# Editing an antibody Fv against a Neptuniibacter tautomerase family protein

The target was a tautomerase family protein from Neptuniibacter sp., possibly a single domain of it: MPLINIQLTHEISPHQASQLAAGATKIMESILGKKPELTAVNISVLEPKHWFIGNNKLSDTSDFSAQVIAKISENTNTEEQKAQAIDAFHELLDEHYGPINEVSYVQLDEIPTTDWGYGGKTQEERRIKRTSDGSVDTNYYLQKGKYLRSGLAWEYLAKLKSVFSRA

The starting Fv, numbered sequentially along each chain: VH: QVQLQQPGAELVRPGASVKLSCKASGYTFTLRSFNWFKQRPDQGLEWIGRIAPQSGVIHYNQKFKDKAILTVDRSSSTAYMQLSSLTSEDSAVYYCTRTPKERELYLALPYWGQGTSVTVSS VL: DVVMTQTPLSLPVSLGDQASISCRSSQTLLYSNGYTYLHWYLQKPGQSPKLLIYKVSNRYSGVPDRFSGSGSGTDFTLKISRVEAEDLGVYFCSQTNVSQTTFGGGTKLEIK

Here is the predicted structure of the unmutated complex.
């Protein structure tokens, strides 16, 4: 379900854009375990004369820089997975453009599952089990609570209360 | 500490295919790109292509695009090159290399396999 | 395609001599970031190439200081100040860009 924004400082052909988007989608799948069919990639080109690194205008050096912002749900990836993804995105840009400026940021924005989503639903809503009429499947959660009665069932009931409070 | 293990030799018949392996070891945290090279005594070193296993980016030398297929198995840290429709022109030593993690060495080739000698018998 | 031309093809020397190997590219190797990705390798008989010099003039780890690289644009030179027996073999220059890596044809450093 990730949303990826890639900002570049040089023009990109439609073919290069397709290759870059495919590489970004592969990184999200292979390293962070995200579904390719739900991965959105947006690529934009910014003017090098409006891009500054170390208070130096990028257009003055013909250097290449980029910014990658990948939005993911919080608590879905480890620190090691995130470090590997940051490294992989820098390599992806190097493979397409040659050695990019070292001061090219890759940022992983972790967002609470209640605060973003697609298709008009939050990521949290998509995780809640529902009956065919759209109601919370309380029978599913009650059966799960019986199975986990040894003192952990209250955590499931607290989650149900949180969902009902927002609904 | 980076080691690239290649089989020493392959003897193959004309018209067959061969799949050469390059098993990387001595690093555990980051896969890097693999390059493949062909060396014949009378033609020096020719670059065949590069594969970036994390993103799936592949670059081929146009000369080899119909001869070689580069793949990688991330779980075993092994790069593969399949050569098809072998002829005597394909008899050579084939090297794999791994690109360095160190940014200072970017685009240099400090890590080479020992090479696989492919002989296409007529 | 970037063509790399080395001269000489063979360089006979006596031990202790200075050796100089030239590499010329068909187009400038200066990259937009100000670096030049021109490298030198030594291949001894029966071995894979070994990195000597990266980015024109930087010695790789473990390479003796008798090796030095210089040049810019399209013209580059590798010098060995005092040739030793372990320096014998074939020297290659190379360039790498996004699309390709190309090598020079090699220079064989051998005893007179």
């Amino acid at each position: 379900m990730p949303l990826i924004n890639i900002q570049l400082t040089h023009e990109i052909s439609p073919h290069q854009a397709s290759q870059l988007a495919a590489g970004a989608t592969k990184i999200m799948e292979s390293i962070l375990g995200k579904k390719p069919e739900l991965t959105a990639v947006n690529i934009s080109v910014l003017e090098p004369k409006h891009w500054f690194i170390g208070n130096n205008k990028l257009s003055d050096t013909s250097d290449f820089s980029a910014q990658v912002i990948a939005k993911i749900s919080e608590n879905t990836n480890t620190e090691e997975q995130k470090a590997q993804a940051i490294d992989a995105f820098h390599e992806l840009l190097d493979e397409h453009y040659g050695p990019i400026n070292e001061v090219s940021y890759v940022q992983l924005d972790e967002i609470p599952t209640t605060d973003w989503g697609y298709g008009g639903k939050t990521q949290e809503e998509r995780r809640i089990k529902r009956t065919s009429d759209g109601s919370v499947d309380t029978n599913y959660y009650l059966q799960k609570g019986k199975y986990l009665r040894s003192g952990l069932a209250w955590e499931y009931l607290a989650k149900l209360k949180s969902v009902f409070s927002r609904a | 500490q980076v080691q690239l293990q290649q089989p020493g030799a392959e003897l193959v018949r004309p018209g067959a295919s061969v799949k050469l392996s390059c098993k990387a070891s001595g690093y555990t945290f980051t896969l890097r790109s693999f390059n493949w090279f062909k060396q014949r005594p009378d033609q020096g070193l020719e670059w065949i292509g590069r594969i970036a296993p994390q993103s799936g980016v592949i670059h081929y030398n146009q000369k080899f695009k119909d001869k070689a297929i580069l793949t990688v198995d991330r779980s075993s840290s092994t790069a593969y090159m399949q050569l098809s429709s072998l002829t005597s022109e394909d008899s050579a030593v084939y090297y794999c290399t791994r690109t360095p993690k160190e940014r200072e060495l970017y685009l240099a080739l400090p890590y080479w396999g020992q090479g696989t000698s492919v002989t296409v018998s007529s | 395609d970037v063509v790399m031309t080395q001269t000489p093809l063979s360089l006979p020397v006596s031990l202790g001599d200075q050796a100089s190997i030239s590499c010329r590219s068909s187009q400038t190797l200066l990259y937009s970031n100000g670096y030049t990705y021109l490298h030198w390798y030594l291949q001894k008989p029966g071995q894979s190439p070994k990195l000597l010099i990266y980015k024109v003039s930087n010695r790789y780890s473990g390479v003796p200081d008798r090796f030095s690289g210089s040049g810019s644009g399209t013209d580059f030179t590798l010098k060995i100040s005092r040739v030793e027996a372990e320096d014998l073999g074939v020297y290659f220059c190379s360039q790498t860009n996004v699309s390709q890596t190309t090598f020079g044809g090699g220079t064989k450093l051998e005893i007179k």

All structures and binding effects described here came from a prediction model, and none was measured in a laboratory.

## 1. VH Tyr106 and VL Tyr31

The first mutant changed VH tyrosine 106 to phenylalanine and VL tyrosine 31 to histidine, and predicted affinity fell sharply. The tyrosines had hydrogen-bonded to the target's backbone at Asp94 and Tyr97, respectively, and both bonds vanished. VH Phe106 still lay against the target's Asp94, Gly98 and Pro99, but the smaller VL His31 reached only Pro99. Some CDR-H2 packing also disappeared. Neither edit could be blamed individually, and the starting design remained the template, the running best on which mutants were built.

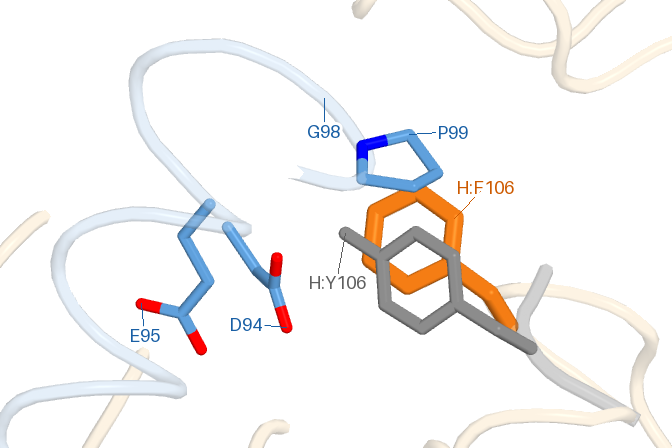
VH tyrosine 106 to phenylalanine near target Asp94, Glu95, Gly98 and Pro99, with the old side chain gray, the new one orange and target residues blue. Here and below, any dashes link polar atoms that lie close in one sampled model; the text follows the consensus of the predictions, so the two can differ.

## 2. VH Ser55 and VH Tyr106

Changing VH serine 55 to aspartate and VH tyrosine 106 to isoleucine was predicted to destabilize the complex severely. The model could not place this mutant reliably, so its contacts were unknown. VH Ser55 had rested against the target's Ile27 and Leu92, hydrophobic neighbors that would poorly accommodate a charge, while isoleucine removed the ring at VH 106. Either could have mattered, and both were dropped.

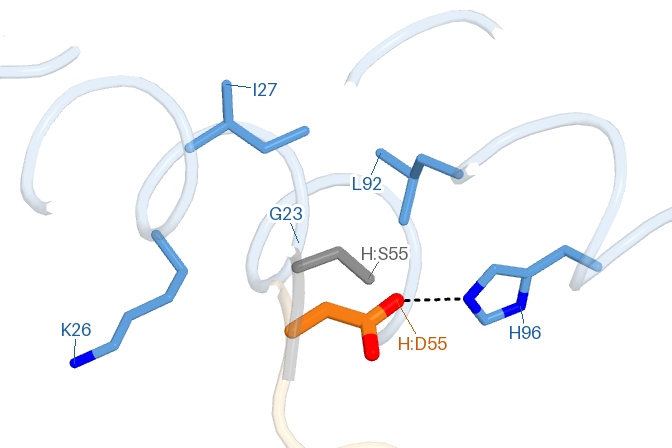
VH serine 55 to aspartate, with target Lys26, Ile27, Leu92 and His96.

## 3. VL Asn33 and VL Val98

With VL asparagine 33 to proline and VL valine 98 to leucine, predicted affinity decreased. The proline packed against the target's Ser62, Asp63 and Pro99, where asparagine had made only glancing contact. The leucine kept valine's contacts with target His96 and Tyr97 and added Gly98, although VH Val57 lost target Glu95. These mostly richer contacts did not explain the decline, and the template stayed.

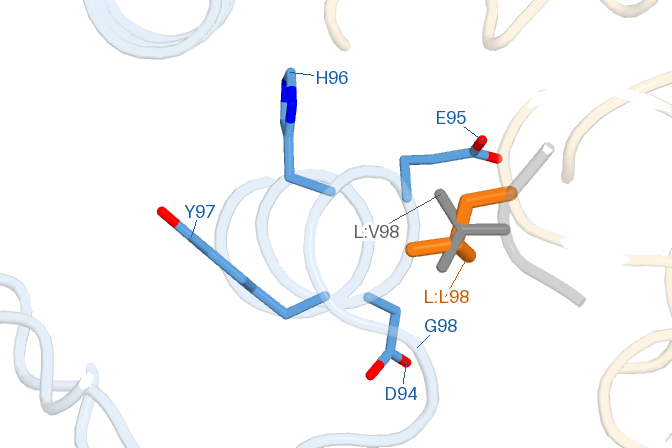
VL valine 98 to leucine beside target Glu95, His96, Tyr97 and Gly98.

## 4. VL Tyr31 and VL Asn33

VL tyrosine 31 to phenylalanine, paired with VL asparagine 33 to aspartate, left predicted affinity essentially unchanged. Lacking a hydroxyl, VL Phe31 lost the hydrogen bond to the target's Tyr97 backbone but still covered Gly98 and Pro99, suggesting that the bond was dispensable. The aspartate, like asparagine, only grazed target Asp63 and Pro99. Neither edit was kept.

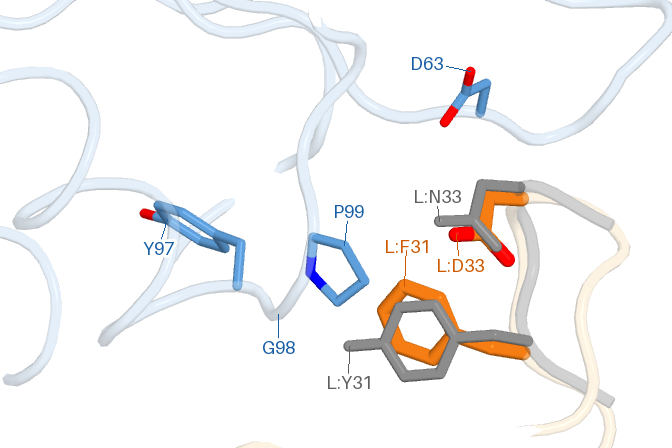
VL tyrosine 31 to phenylalanine and asparagine 33 to aspartate, with target Asp63, Tyr97, Gly98 and Pro99.

## 5. VH Leu107 and VL Tyr37

The mutant carrying VH leucine 107 to phenylalanine and VL tyrosine 37 to leucine was predicted to be about as stable a complex as the template. Both positions packed against the target's Pro99 before and after, though VL Tyr31 lost its backbone hydrogen bond. Proline's nonpolar ring seemed to accept this exchange of aromatic and aliphatic partners. The template was retained.

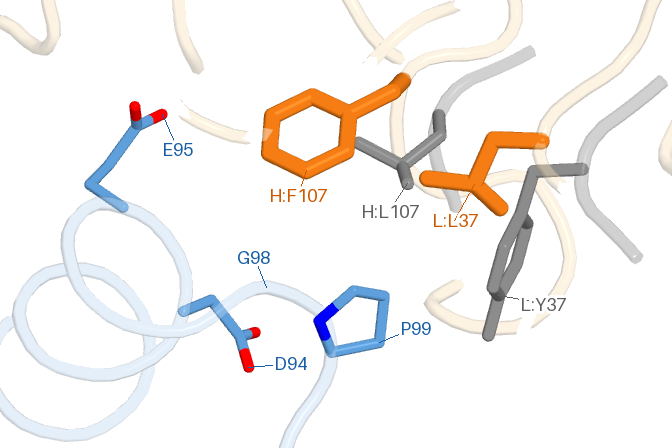
VH leucine 107 to phenylalanine and VL tyrosine 37 to leucine around target Asp94, Gly98 and Pro99.

## 6. VH Gln54

VH glutamine 54 to glutamate made no real difference to predicted affinity. The similarly shaped side chain still touched the target's Ile31 and Ala88, but having no amide to donate from, it lost the hydrogen bond to Glu91. That target residue also lost its salt bridge with VH Arg32 and gained hydrogen bonds with VH Ser33. Gains and losses may have canceled, and glutamine stayed.

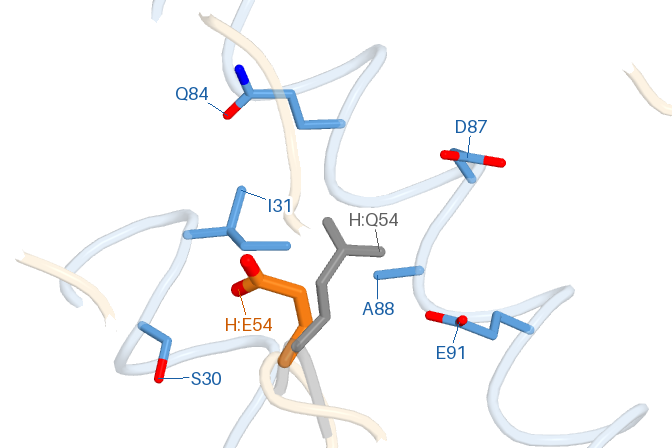
VH glutamine 54 to glutamate near target Ile31, Ala88 and Glu91.

## 7. VH Phe29

When VH phenylalanine 29 was changed to asparagine, predicted affinity increased greatly. This CDR-H1 position had made a backbone hydrogen bond to the target's Gln84, whereas the asparagine had no lasting target contact, so the benefit was probably indirect. VH Arg32 and Ala52 now packed against target Glu91, and VH Gln54 gained a backbone hydrogen bond to it. Contacts from VH Val57, VH Arg103 and VL Tyr31 to target His90, His96 and Pro99 were trimmed.

Removing the bulky ring may have let the VH loops settle more closely around the target's Glu91. This mutant became the template.

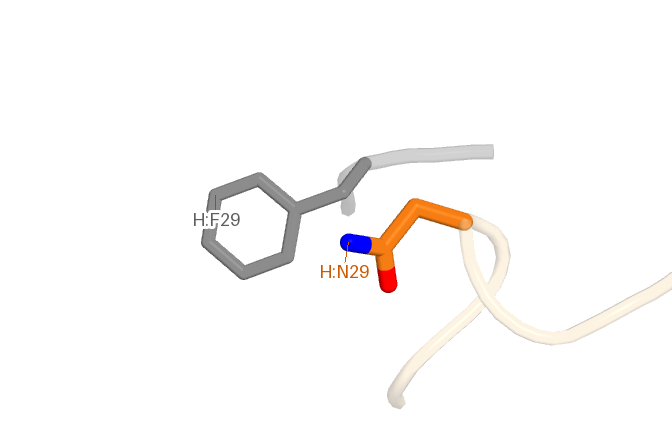
VH phenylalanine 29 to asparagine, with the old binder laid onto the new pose and no target residue close enough to draw.

## 8. VH Val57

Lengthening VH valine 57 to isoleucine was predicted to destabilize the complex. Isoleucine kept the contact with the target's Glu95 and added one with Leu92. The contacts alone did not account for the loss, though the extra carbon may have crowded CDR-H2 against the helix. Valine was retained.

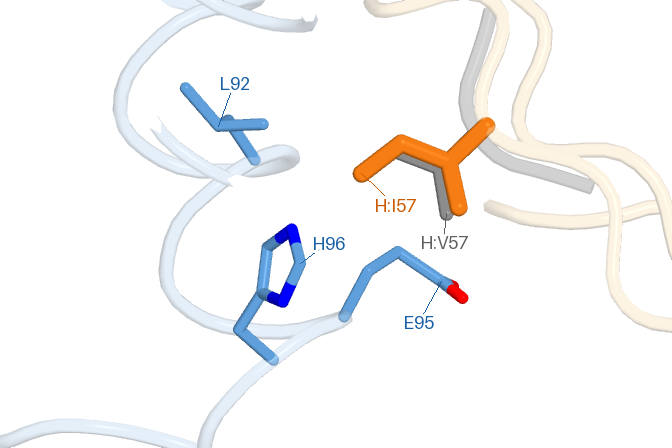
VH valine 57 to isoleucine against target Leu92, Glu95 and His96.

## 9. VH Ser55

Predicted affinity dropped steeply with VH serine 55 to arginine, and no trustworthy binding geometry emerged. In the template, the serine nestled against the target's Ile27, Glu91 and Leu92, hydrogen-bonding to Glu91 through both backbone and side chain. Arginine might have complemented that acid but was probably too large. Together with the aspartate mutant, this suggested a site for a small, uncharged residue. The edit was discarded.

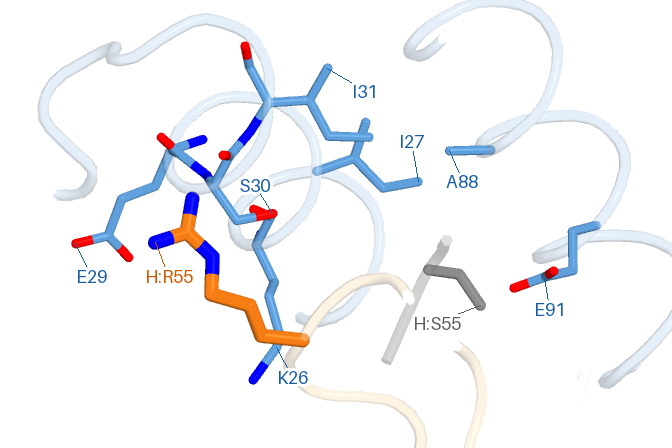
VH serine 55 to arginine, laid onto the template's pose near target Lys26, Ile27, Ile31 and Glu91.

## 10. VL Asn33

VL asparagine 33 to phenylalanine held predicted affinity roughly level. Asparagine had only brushed the target, while phenylalanine packed against the target's Ser62, Asp63 and Phe64 and formed backbone hydrogen bonds with Ser62. Meanwhile, VL Tyr31 lost its packing with target Tyr97. Extra contact with this loop apparently brought little net benefit, and the template did not change.

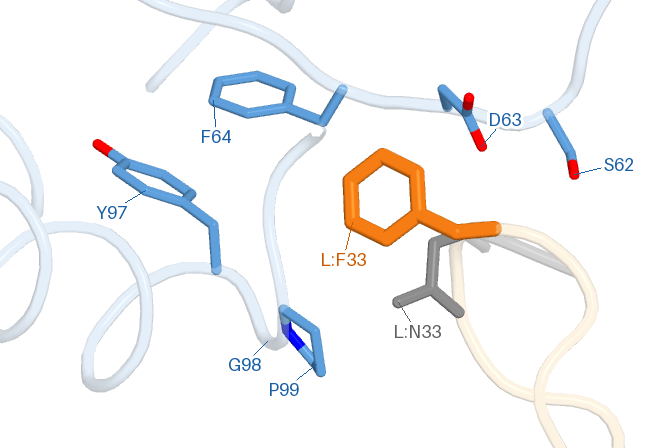
VL asparagine 33 to phenylalanine, with target Ser62, Asp63, Phe64 and Pro99.

## 11. VH Pro53 and VH Arg103

Together, VH proline 53 to tyrosine and VH arginine 103 to lysine were predicted to destabilize the complex strongly. The tyrosine made a backbone hydrogen bond to the target's Glu91, which proline had hardly reached, but VH Val57 and His59 lost contacts with target Glu95. The shorter lysine still touched target Pro99 but lacked arginine's salt bridge to Asp63. A reshaped CDR-H2, the missing bridge or both could have been responsible. Both edits were set aside.

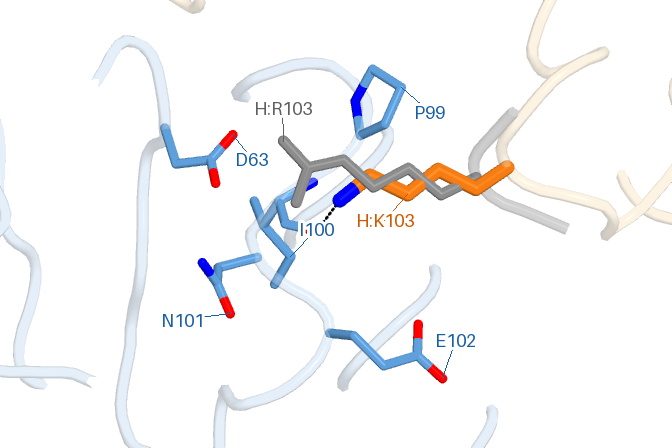
VH arginine 103 to lysine near target Asp63, Pro99 and Asn101.

## 12. VH Tyr106 and VL Val98

Combining VH tyrosine 106 to phenylalanine with VL valine 98 to leucine increased predicted affinity. VH Phe106 kept the packing against the target's Asp94 and Pro99 while giving up a hydrogen bond to Glu95. VL Leu98, like valine, lay against target His96 and Tyr97. Elsewhere, VH Val57 regained target His96 and VH Arg103 reached Asn101, while VL Tyr31 lost Tyr97.

Better nonpolar fit was a plausible cause, but the credit could not be divided. Each edit had appeared in a weaker-scoring mutant, with another partner and on the earlier template, so context seemed to matter. Both were carried into the new template.

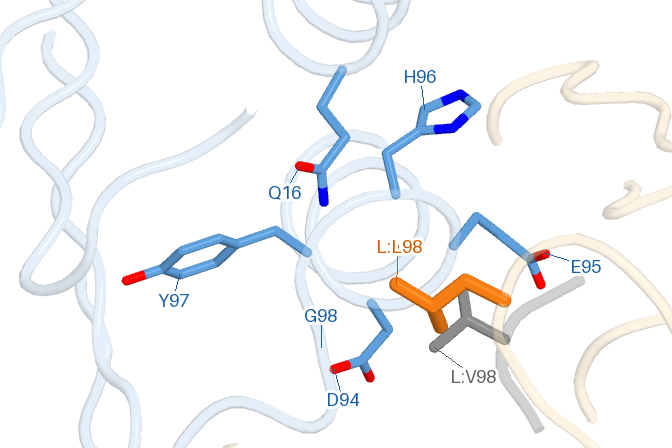
VL valine 98 to leucine, with target Gln16, Glu95, His96 and Tyr97.

## 13. VH Arg50 and VL Ser32

A large decrease in predicted affinity followed VH arginine 50 to tyrosine and VL serine 32 to methionine. Tyrosine packed against the target's Glu95 and hydrogen-bonded to His96, but could not replace arginine's salt bridge with Glu95. Methionine made firmer contact with target Phe64 than serine had, while VH Ala52 and Gln54 lost packing along the target helix. The missing charge pair was a likely contributor, though not tested alone. The template stood.

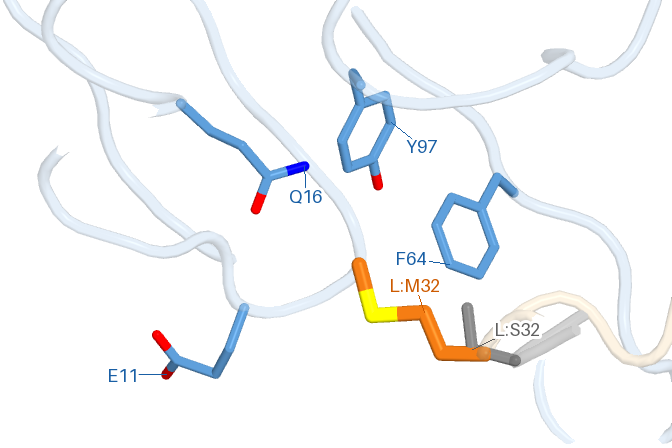
VL serine 32 to methionine near target Gln16, Phe64 and Tyr97.

## 14. VH Gly56 and VL Leu98

The mutant with VH glycine 56 to arginine and VL leucine 98 to threonine was predicted to destabilize the complex substantially. Glycine had skimmed the target's Glu91, whereas arginine skimmed Lys26 and Ser30. Its CDR-H2 neighbors shifted in the same direction, losing packing with target Ala88, Glu91 and Glu95. The smaller, polar threonine also lost leucine's hold on target His96 and Tyr97. Either disruption could have been costly, and neither edit was adopted.

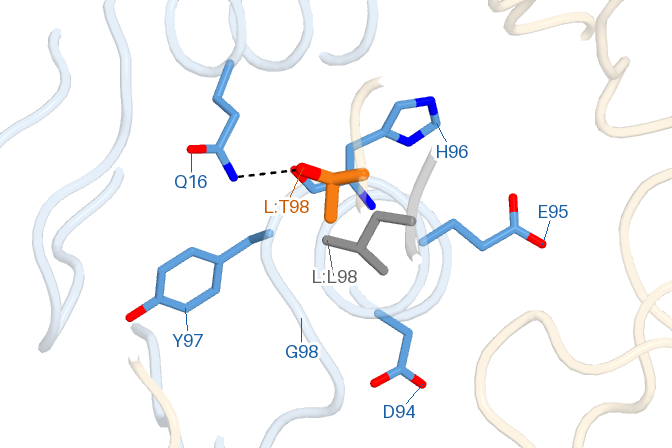
VL leucine 98 to threonine beside target Glu95, His96 and Tyr97.

## 15. VH Phe106

On its own, VH phenylalanine 106 to leucine caused a steep decrease in predicted affinity. Leucine touched the same target residues, Asp94 and Pro99, but VH Arg103 lost its packing against Pro99, and a new salt bridge from VH Arg32 to target Asp94 did not compensate. A flat ring probably covered this surface better than a branched chain, consistent with the earlier isoleucine mutant. Phenylalanine stayed.

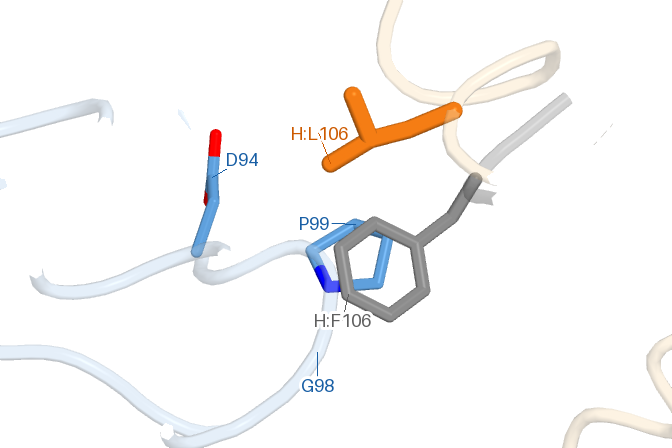
VH phenylalanine 106 to leucine over target Asp94, Gly98 and Pro99.

## 16. VL Leu98

Changing VL leucine 98 to phenylalanine lowered predicted affinity. The ring met the target's Gly98 and Pro99 instead of His96 and Tyr97, and VH Arg103 lost contact with target Asn101. Phenylalanine was perhaps too bulky for the spot that valine and leucine had occupied, and leucine was kept.

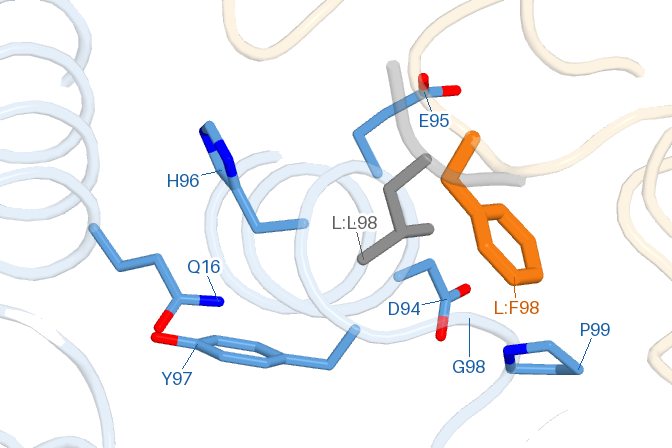
VL leucine 98 to phenylalanine, with target His96, Tyr97, Gly98 and Pro99.

## The best design and what the predictions favored

Mutant 12 was the best overall, with a confidently modelled interface and much higher predicted affinity than the start. It carried VH phenylalanine 29 to asparagine, VH tyrosine 106 to phenylalanine and VL valine 98 to leucine.

Its sequence was: VH: QVQLQQPGAELVRPGASVKLSCKASGYTNTLRSFNWFKQRPDQGLEWIGRIAPQSGVIHYNQKFKDKAILTVDRSSSTAYMQLSSLTSEDSAVYYCTRTPKERELFLALPYWGQGTSVTVSS VL: DVVMTQTPLSLPVSLGDQASISCRSSQTLLYSNGYTYLHWYLQKPGQSPKLLIYKVSNRYSGVPDRFSGSGSGTDFTLKISRVEAEDLGVYFCSQTNLSQTTFGGGTKLEIK

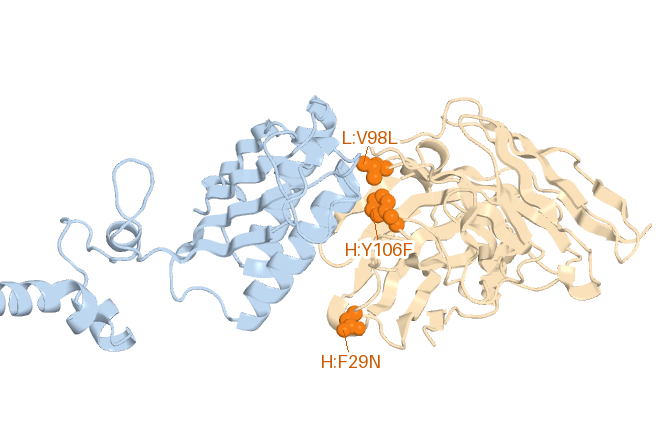
The whole final complex, with the target pale blue, the binder pale orange and side chains that differ from the start as orange spheres.

The predictions favored positive charges facing the target's acids. VH Arg32 paired with Asp87 and Glu91, VH Lys101 with Asp87, VH Arg50 with Glu95 and VH Arg103 with Asp63. Against the helix bearing target Glu91 and Glu95, they favored a compact CDR-H2, with VH Ala52, Pro53, Ser55, Gly56 and Val57 left intact and VH His59 hydrogen-bonding to Glu95. Asparagine at VH 29 was strongly preferred to phenylalanine, apparently by helping the nearby loops fit.

Farther along the target, the predictions favored an aromatic ring at VH 106 over Asp94 and Pro99, and a medium-sized aliphatic side chain at VL 98 against His96 and Tyr97. Single edits argued against arginine at VH 55, isoleucine at VH 57, leucine at VH 106 and phenylalanine at VL 98. Paired edits, less conclusively, argued against replacing VH Arg50 or Arg103 and against a small polar residue at VL 98. Added contacts alone were no guarantee of higher predicted affinity, and side chains that suited the available space and charge fared best.